Redesigning a minibinder against a putative phage repressor

Our target was a putative phage repressor protein from Arcobacteraceae.

The target sequence, possibly one domain of the protein: MTAGKRLKKARDYVGLTQSEFAEQFSLKWDKIKNIETETHKLNPDFAEMIEQKYSISGWWLLTGKGDMLLNKDSKLQNETNSNLVNISYFKDTYAAAGAGAINFDKAPMVMAFDKDFLKVQLGITVFKHLHIIHAIGNSMYPTIQTGEMLFVNPFENEEFKIRDKDIYVINTPNGVLVKRIKIHPIKPIYILVSDNPQDEDITLEGDDFKACTIIGRVIGHFNKL

The starting binder sequence: MSEELRRQLRARKEQVRAIIEAMDRAGGTGELAEEIRRMMQQLMAGLRVLVPRLRRAGPTKEEIYRELQELAEPGEVILVMALAFKISKLLRE

Structure prediction before any mutation:
């Protein structure tokens, strides 16, 4: 296993995409890509930064020897319970109609979840690189209430394909939205639907759609009340 | 960098070699054997003596890495990268 493949394995453990991982270190996406594709070597200083932030062995990253994880309790928990999944929690990141932007510059917390809990209690069956963010506002009421934790599958994981009538986190020039997307059956038109009947739908076509960036699909939500 | 410091760096490189060879004999399990743990403790003990001497001598981290690269023979890049990593950790303490 090469250093690039070990970096990918560590990043998969942390639950971040290449872009999100690069942002944690104030690096451009290409830096992570080039190391993972073996175009550039993994620098010892970078390995140490990864170790300090995520408790991933820099020795293992550089040599391939020893264990990937430094935390004995985390390693024992993961080894004895293969039913765990790690999810990145961006506690300072909120999605709301017309408010705030998602800030991936801050390091997330990594939280371990039982897969059976996610399946049974939340209906979640996809576990790769999931994120948790908070909802703000009422645009998706009553489907999603303000303050709920949203489980988001990054758009990159779904090969940038929109599922008709599913709920998405969308970055726009004027803020981050949580909307249901309806796909026009014939024309290249997308309708951003608020489940709140007091809100109006937003029609995106042509250049308007190109101004938006889909962050990911809401695949579950957790009501704290 | 003084010849004594270079000699000390070479000695630590050989300790890293011994650790990696011991890890290869252990078959790459998720746990360190008692022998490997002891060898790592010996390496770190030596580095805790060496790193303060490096600080007093005044080389930048980049100069230390260049010296380590000069110590590497063909096929030894991993050894000096691993040693550089351990030195980097101690320099930041």
């Amino acid at each position: 296993m090469t250093a690039g493949k070990r970096l990918k394995k560590a990043r998969d453990y942390v639950g971040l995409t290449q872009s999100e991982f690069a942002e944690q270190f104030s690096l451009k996406w290409d830096k992570i890509k080039n190391i993972e594709t073996e175009t550039h070597k993994l620098n010892p200083d970078f390995a140490e930064m990864i170790e300090q932030k995520y408790s991933i062995s820099g020795w293992w990253l550089l040599t391939g020897k020893g264990d990937m994880l430094l935390n004995k309790d985390s390693k024992l928990q993961n080894e004895t319970n293969s039913n765990l999944v790690n999810i990145s929690y961006f506690k300072d990141t909120y999605a709301a109609a017309g408010a705030g932007a998602i800030n991936f510059d801050k390091a997330p917390m990594v939280m371990a979840f039982d897969k059976d809990f996610l399946k049974v209690q939340l209906g979640i069956t996809v576990f790769k690189h999931l994120h948790i963010i908070h909802a703000i506002g009422n645009s998706m009421y009553p489907t999603i209430q303000t303050g709920e934790m949203l489980f988001v599958n990054p758009f990159e994981n779904e090969e940038f394909k929109i599922r008709d009538k599913d709920i998405y986190v969308i970055n726009t020039p004027n803020g981050v939205l949580v909307k249901r997307i309806k796909i026009h059956p014939i024309k290249p038109i997308y309708i951003l639907v608020s489940d709140n009947p007091q809100d109006e739908d937003i029609t995106l076509e042509g250049d308007d759609f190109k101004a938006c960036t889909i962050i990911g699909r809401v695949i579950g939500h957790f009501n704290k009340l | 960098m003084s010849e004594e410091l270079r000699r000390q760096l070479r000695a630590r490189k050989e300790q890293v070699r011994a650790i990696i060879e011991a890890m290869d004999r252990a078959g790459g399990t998720g746990e360190l054997a008692e022998e490997i743990r002891r060898m790592m403790q010996q390496l770190m003990a030596g580095l805790r003596v060496l790193v303060p001497r490096l600080r007093r001598a005044g080389p930048t981290k980049e100069e230390i890495y260049r010296e380590l690269q000069e110590l590497a023979e063909p096929g030894e890049v991993i050894l000096v990268m691993a040693l550089a990593f351990k030195i980097s950790k101690l320099l930041r303490e």

All the structures and outcomes here were predicted by computation, and none was measured.

The first variant changed the binder's M to G at position 40, in helix 2, and A to Q at position 82, in helix 4. Both old residues rested against the target's W59. Judged against the parent sequence, meaning the best design so far, the pair diminished predicted binding and was dropped. The model found no reliable placement for this binder. Glycine may have left a gap beside the tryptophan, or glutamine may have crowded it.

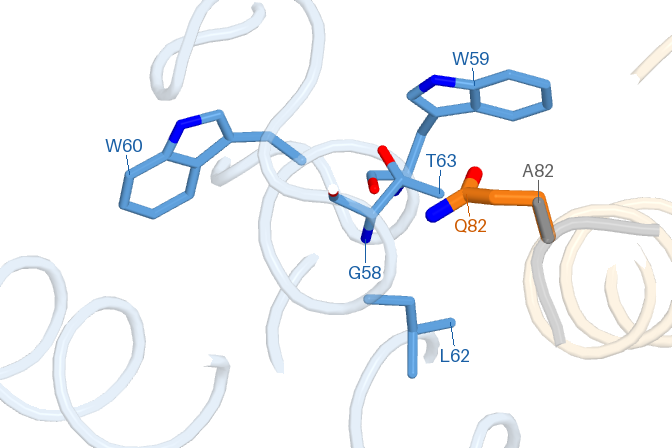
A to Q at position 82, overlaid on the parent pose near target W59 and T63, with the old side chain gray, the new one orange and target residues blue. These views use one predicted model apiece and draw its polar contacts as dashes; some don't hold up in repeat predictions, and the text doesn't count them.

Next came M to R at position 44, a helix 2 site without lasting target contact, and A to M at position 82, against target W59. This mutant was expected to bind less avidly than the parent sequence and was set aside. Its placement was uncertain, but perhaps position 82 had room only for something small.

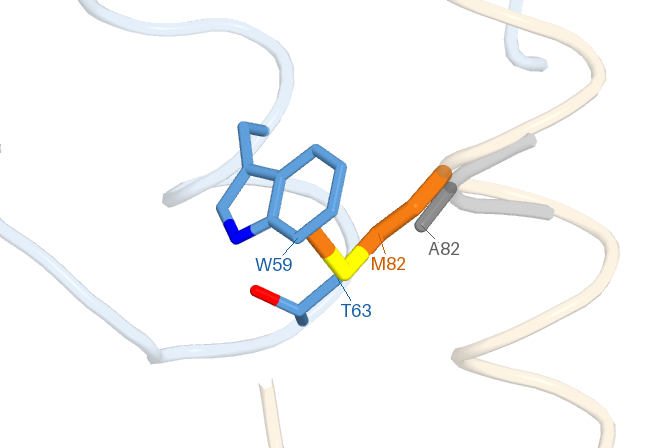
A to M at position 82, overlaid on the parent pose near target W59 and T63.

The third variant changed D to E at position 24, in helix 1, and L to E at position 79, in helix 4. The aspartate had formed a salt bridge with target K65, while the leucine had no regular partner on the target. Upon these replacements, the complex was predicted to form about as readily, so the parent sequence stayed. Binder E24 kept the bridge and lay against the lysine, and E79 remained unengaged. Either acid apparently served at position 24.

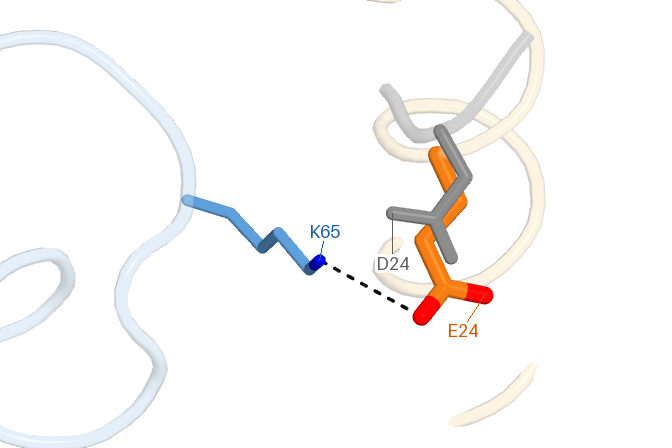
D to E at position 24, beside target K65.

Then came D to N at position 24 with K to E at position 89, in helix 4. The old residues had bridged to target K65 and E51, respectively. This variant associated less readily than the parent sequence in the model and was discarded. No dependable contacts emerged, but neutralizing one charge and reversing another could have cost both bridges.

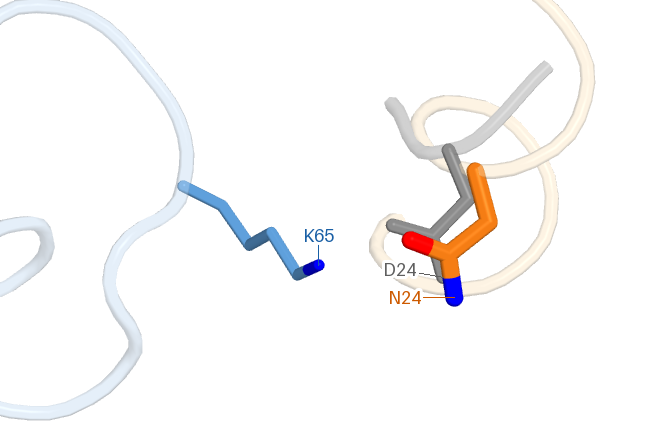
D to N at position 24, overlaid on the parent pose beside target K65.

The fifth variant combined Y to L at position 65, in helix 3, with K to Q at position 89. The tyrosine had hydrogen-bonded to target D45, and the lysine had touched target E48 and E51. The computed effect was unfavorable for binding, and neither replacement was kept. The interface was unresolved, though losing the hydroxyl or the positive charge might have mattered on this acidic surface.

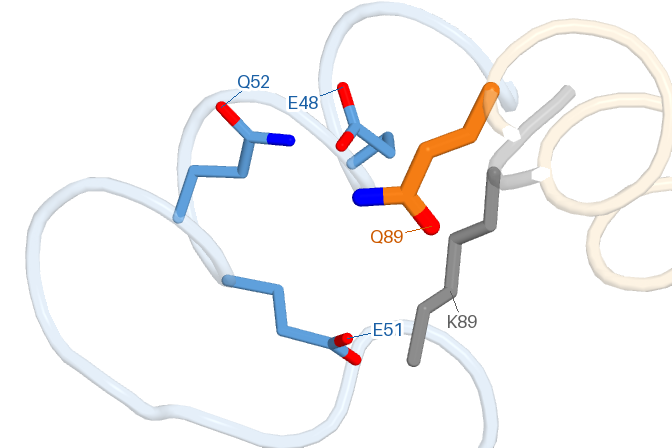
K to Q at position 89, overlaid on the parent pose near target E48, E51 and Q52.

Another variant changed M to Q at position 40, against target W59, and Y to H at position 65, against target D45. Carrying these, the modelled complex appeared less stable, and the parent sequence stood. Its geometry was doubtful. Glutamine may have been too polar there, or histidine too short.

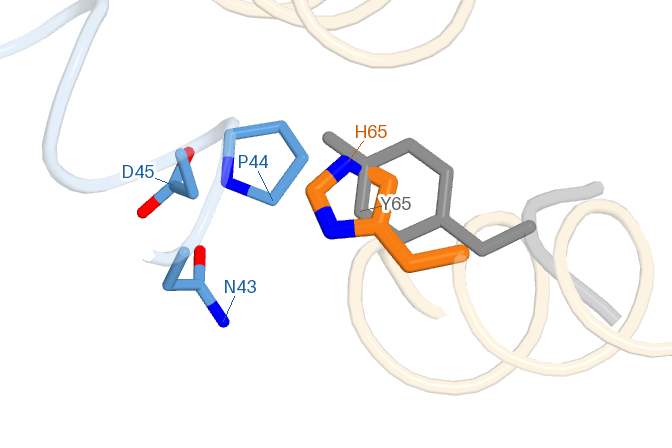
Y to H at position 65, near target N43, P44 and D45.

The seventh variant changed E to R at position 31, in a loop, and L to G at position 43, in helix 2. Neither old residue consistently touched the target. Compared with the parent sequence, the pair reduced predicted binding and was dropped. No clear pose emerged, and contacts did not explain the result. Glycine might have destabilized the binder's helix.

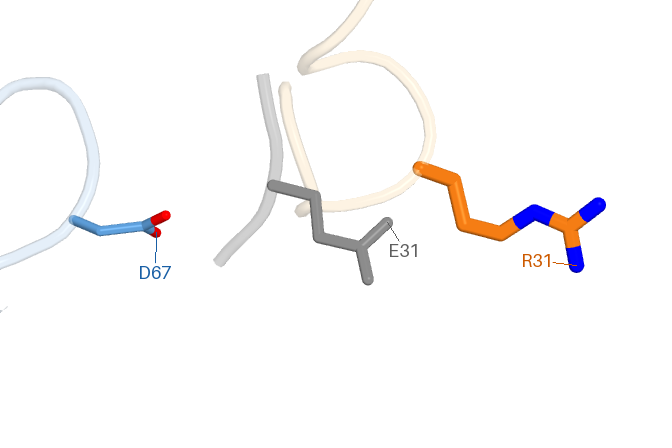
E to R at position 31, overlaid on the parent pose near target D67.

Next were M to V at position 23, in helix 1, and R to K at position 92, in helix 4. The methionine had lain against target W59 and K65, and the arginine had bridged to target E48. This mutant was predicted to bind less avidly, so the parent sequence remained. It could not be placed with confidence; either shorter side chain may have lacked the reach.

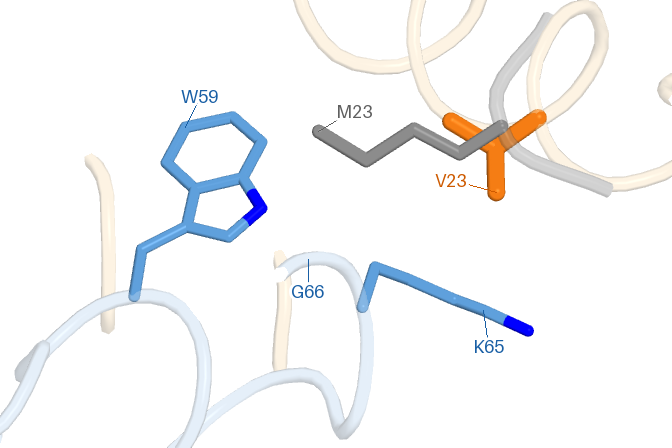
M to V at position 23, overlaid on the parent pose near target W59 and K65.

The ninth variant paired Y to F at position 65, the partner of target D45, with F to D at position 85, in helix 4. The old phenylalanine had nestled among target A47, E48, G58, W59 and L62. With these replacements, the modelled complex formed less readily, and both were discarded. The new contacts were uncertain. Burying an acid in a largely nonpolar patch was probably costly, though the missing hydroxyl could also have contributed.

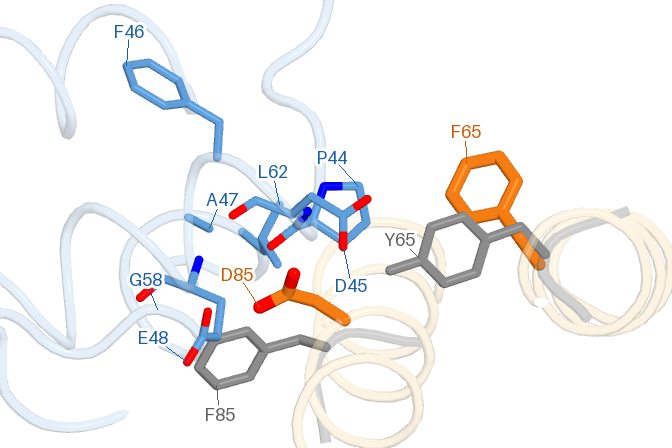
F to D at position 85 and Y to F at position 65, overlaid on the parent pose near target D45, A47, E48 and L62.

Then came M to I at position 23, against target W59 and K65, and M to F at position 81, where helix 4 met target P44. This variant was computed to associate less readily than the parent sequence and went no further. It had no trustworthy pose. Branched or bulky side chains may have fitted less easily than flexible methionine.

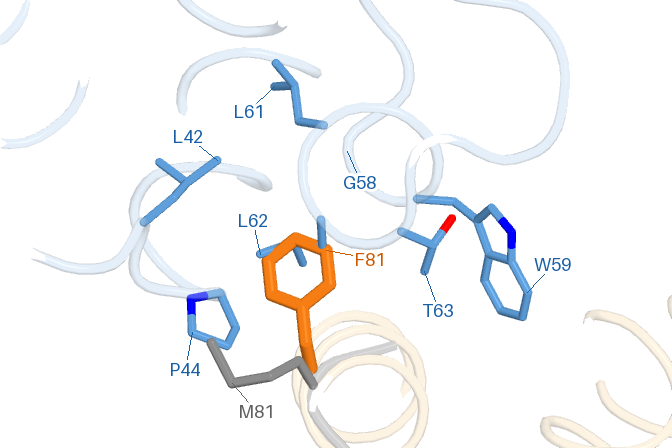
M to F at position 81, overlaid on the parent pose near target L42, P44 and L62.

The eleventh variant changed Y to I at position 65 and F to L at position 85, whose rings had met target D45 and the patch around target L62. The predicted effect on binding was unfavorable, leaving the parent sequence in place. The arrangement was unclear, but hydrophobicity alone seemed insufficient at one or both sites.

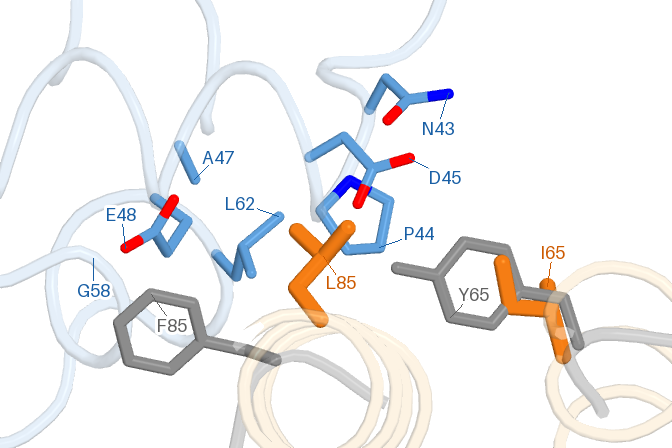
F to L at position 85 and Y to I at position 65, overlaid on the parent pose near target P44, D45 and L62.

The following variant changed M to F at position 23 and F to H at position 85, both neighbors of target W59. With this pair, the computed complex looked less stable than that of the parent sequence, and neither was retained. Its contacts could not be assigned reliably. Crowding at 23 or added polarity at 85 could have been responsible.

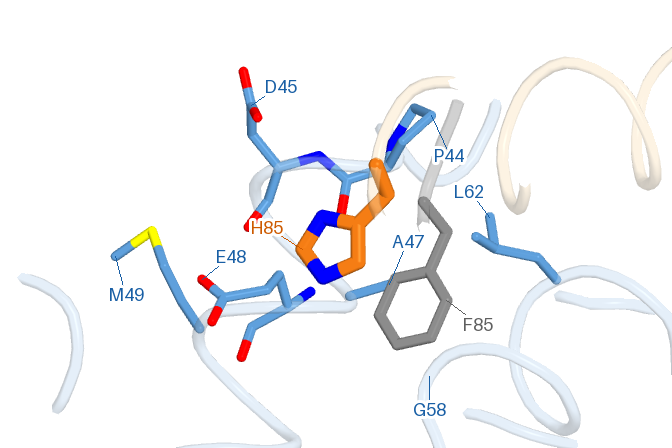
F to H at position 85, overlaid on the parent pose near target A47, E48 and L62.

The thirteenth variant joined A to L at position 82 with F to Y at position 85, again both touching target W59. Judged against the parent sequence, it weakened predicted binding and was set aside. The model gave no firm placement, but both replacements added bulk where space may have been tight.

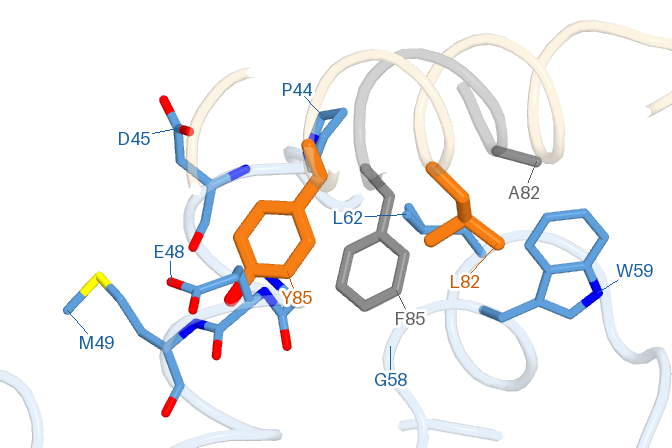
F to Y at position 85 and A to L at position 82, overlaid on the parent pose near target G58, W59 and L62.

Next came M to L at position 40, against target W59, and Y to R at position 65, against target D45. This mutant was expected to bind less avidly than the parent sequence and was dropped. Its orientation remained uncertain. Both replacements looked chemically compatible with those partners, so shape may have mattered.

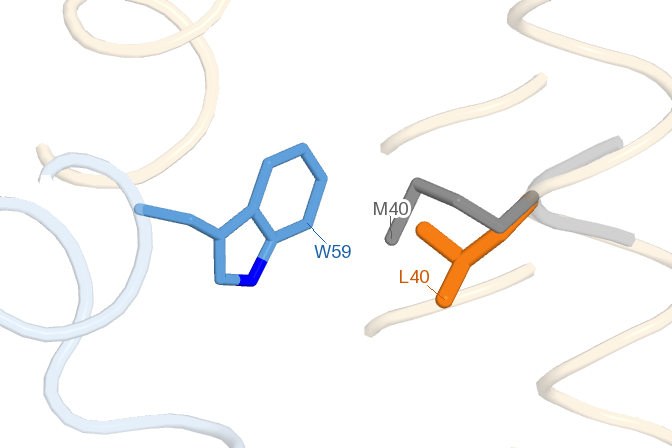
M to L at position 40, overlaid on the parent pose beside target W59.

The fifteenth variant changed M to D at position 81 and K to N at position 86, both in helix 4. The old residues had leaned on target P44 and W59, respectively. Upon these replacements, the complex was predicted to form far more readily, and this became the parent sequence. Binder D81 still touched target P44 and added a salt bridge to target K41. Binder N86 only grazed the tryptophan, while binder S88 gained contact with target E48. The new bridge was a plausible cause, although neither replacement was tried alone.

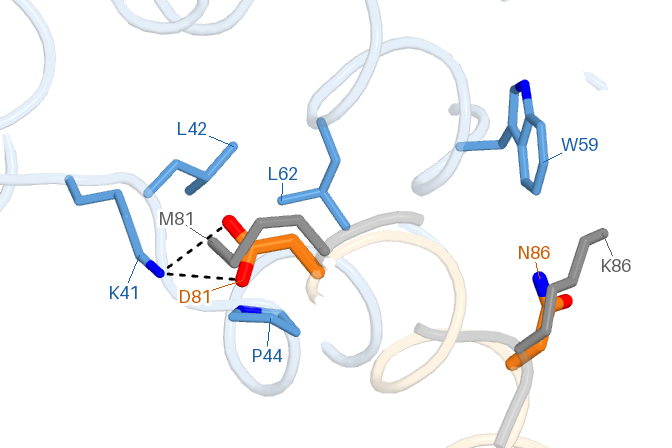
M to D at position 81 and K to N at position 86, near target K41, P44 and W59.

On that background came M to Q at position 23 and S to Q at position 88, in helix 4. The methionine had touched target W59 and K65; the serine had hydrogen-bonded to target D45 and touched target E48. In the model, this variant associated more readily than the parent sequence, and both replacements were kept. Binder Q23 hydrogen-bonded to target W59 and stayed against target K65. Binder Q88 lay against target P44 and D45, hydrogen-bonding to the latter's backbone. The binder also shifted, its Y65 leaving target D45 to hydrogen-bond with target K41 and rest on P44. Glutamine's reach and polar tip probably helped at one or both sites.

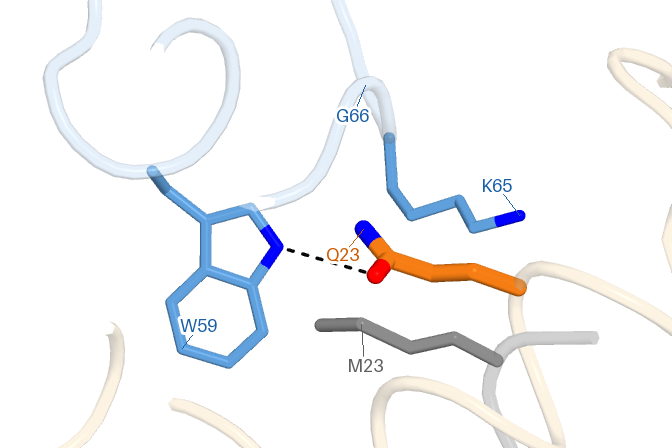
M to Q at position 23, near target W59, K65 and G66.

That variant was the best overall, predicted to bind far better than the start. It carried M to Q at position 23, M to D at position 81, K to N at position 86 and S to Q at position 88.

The final sequence: MSEELRRQLRARKEQVRAIIEAQDRAGGTGELAEEIRRMMQQLMAGLRVLVPRLRRAGPTKEEIYRELQELAEPGEVILVDALAFNIQKLLRE

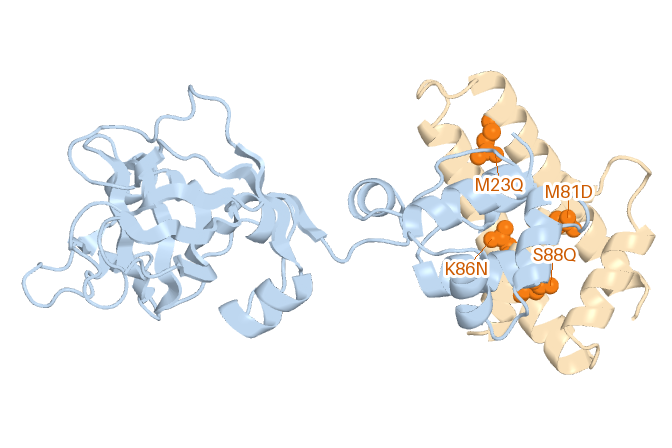
The whole final complex, with the target pale blue, the binder pale orange and side chains that differ from the start as orange spheres.

So what did this target want? The predictions favored a nonpolar cradle for its W59, built from binder V16, I19, I20, M40 and a small A82, with Q23 supplying a hydrogen bond. They favored phenylalanine at binder position 85, against the patch around target A47, G58 and L62, and tyrosine at 65 and glutamine at 88 for packing and hydrogen bonds near target P44. Around that core they favored complementary charges: binder acids at 24 and 81 for target K65 and K41, and binder K61, K89 and R92 for target D45, E51 and E48.

The predictions disfavored variants that enlarged binder A82, replaced M40, Y65 or F85, put branched or aromatic residues at 23, removed the positive charge at 89, or introduced glycine into helix 2. Because every replacement came with a partner, each of those preferences remained an inference from pairs.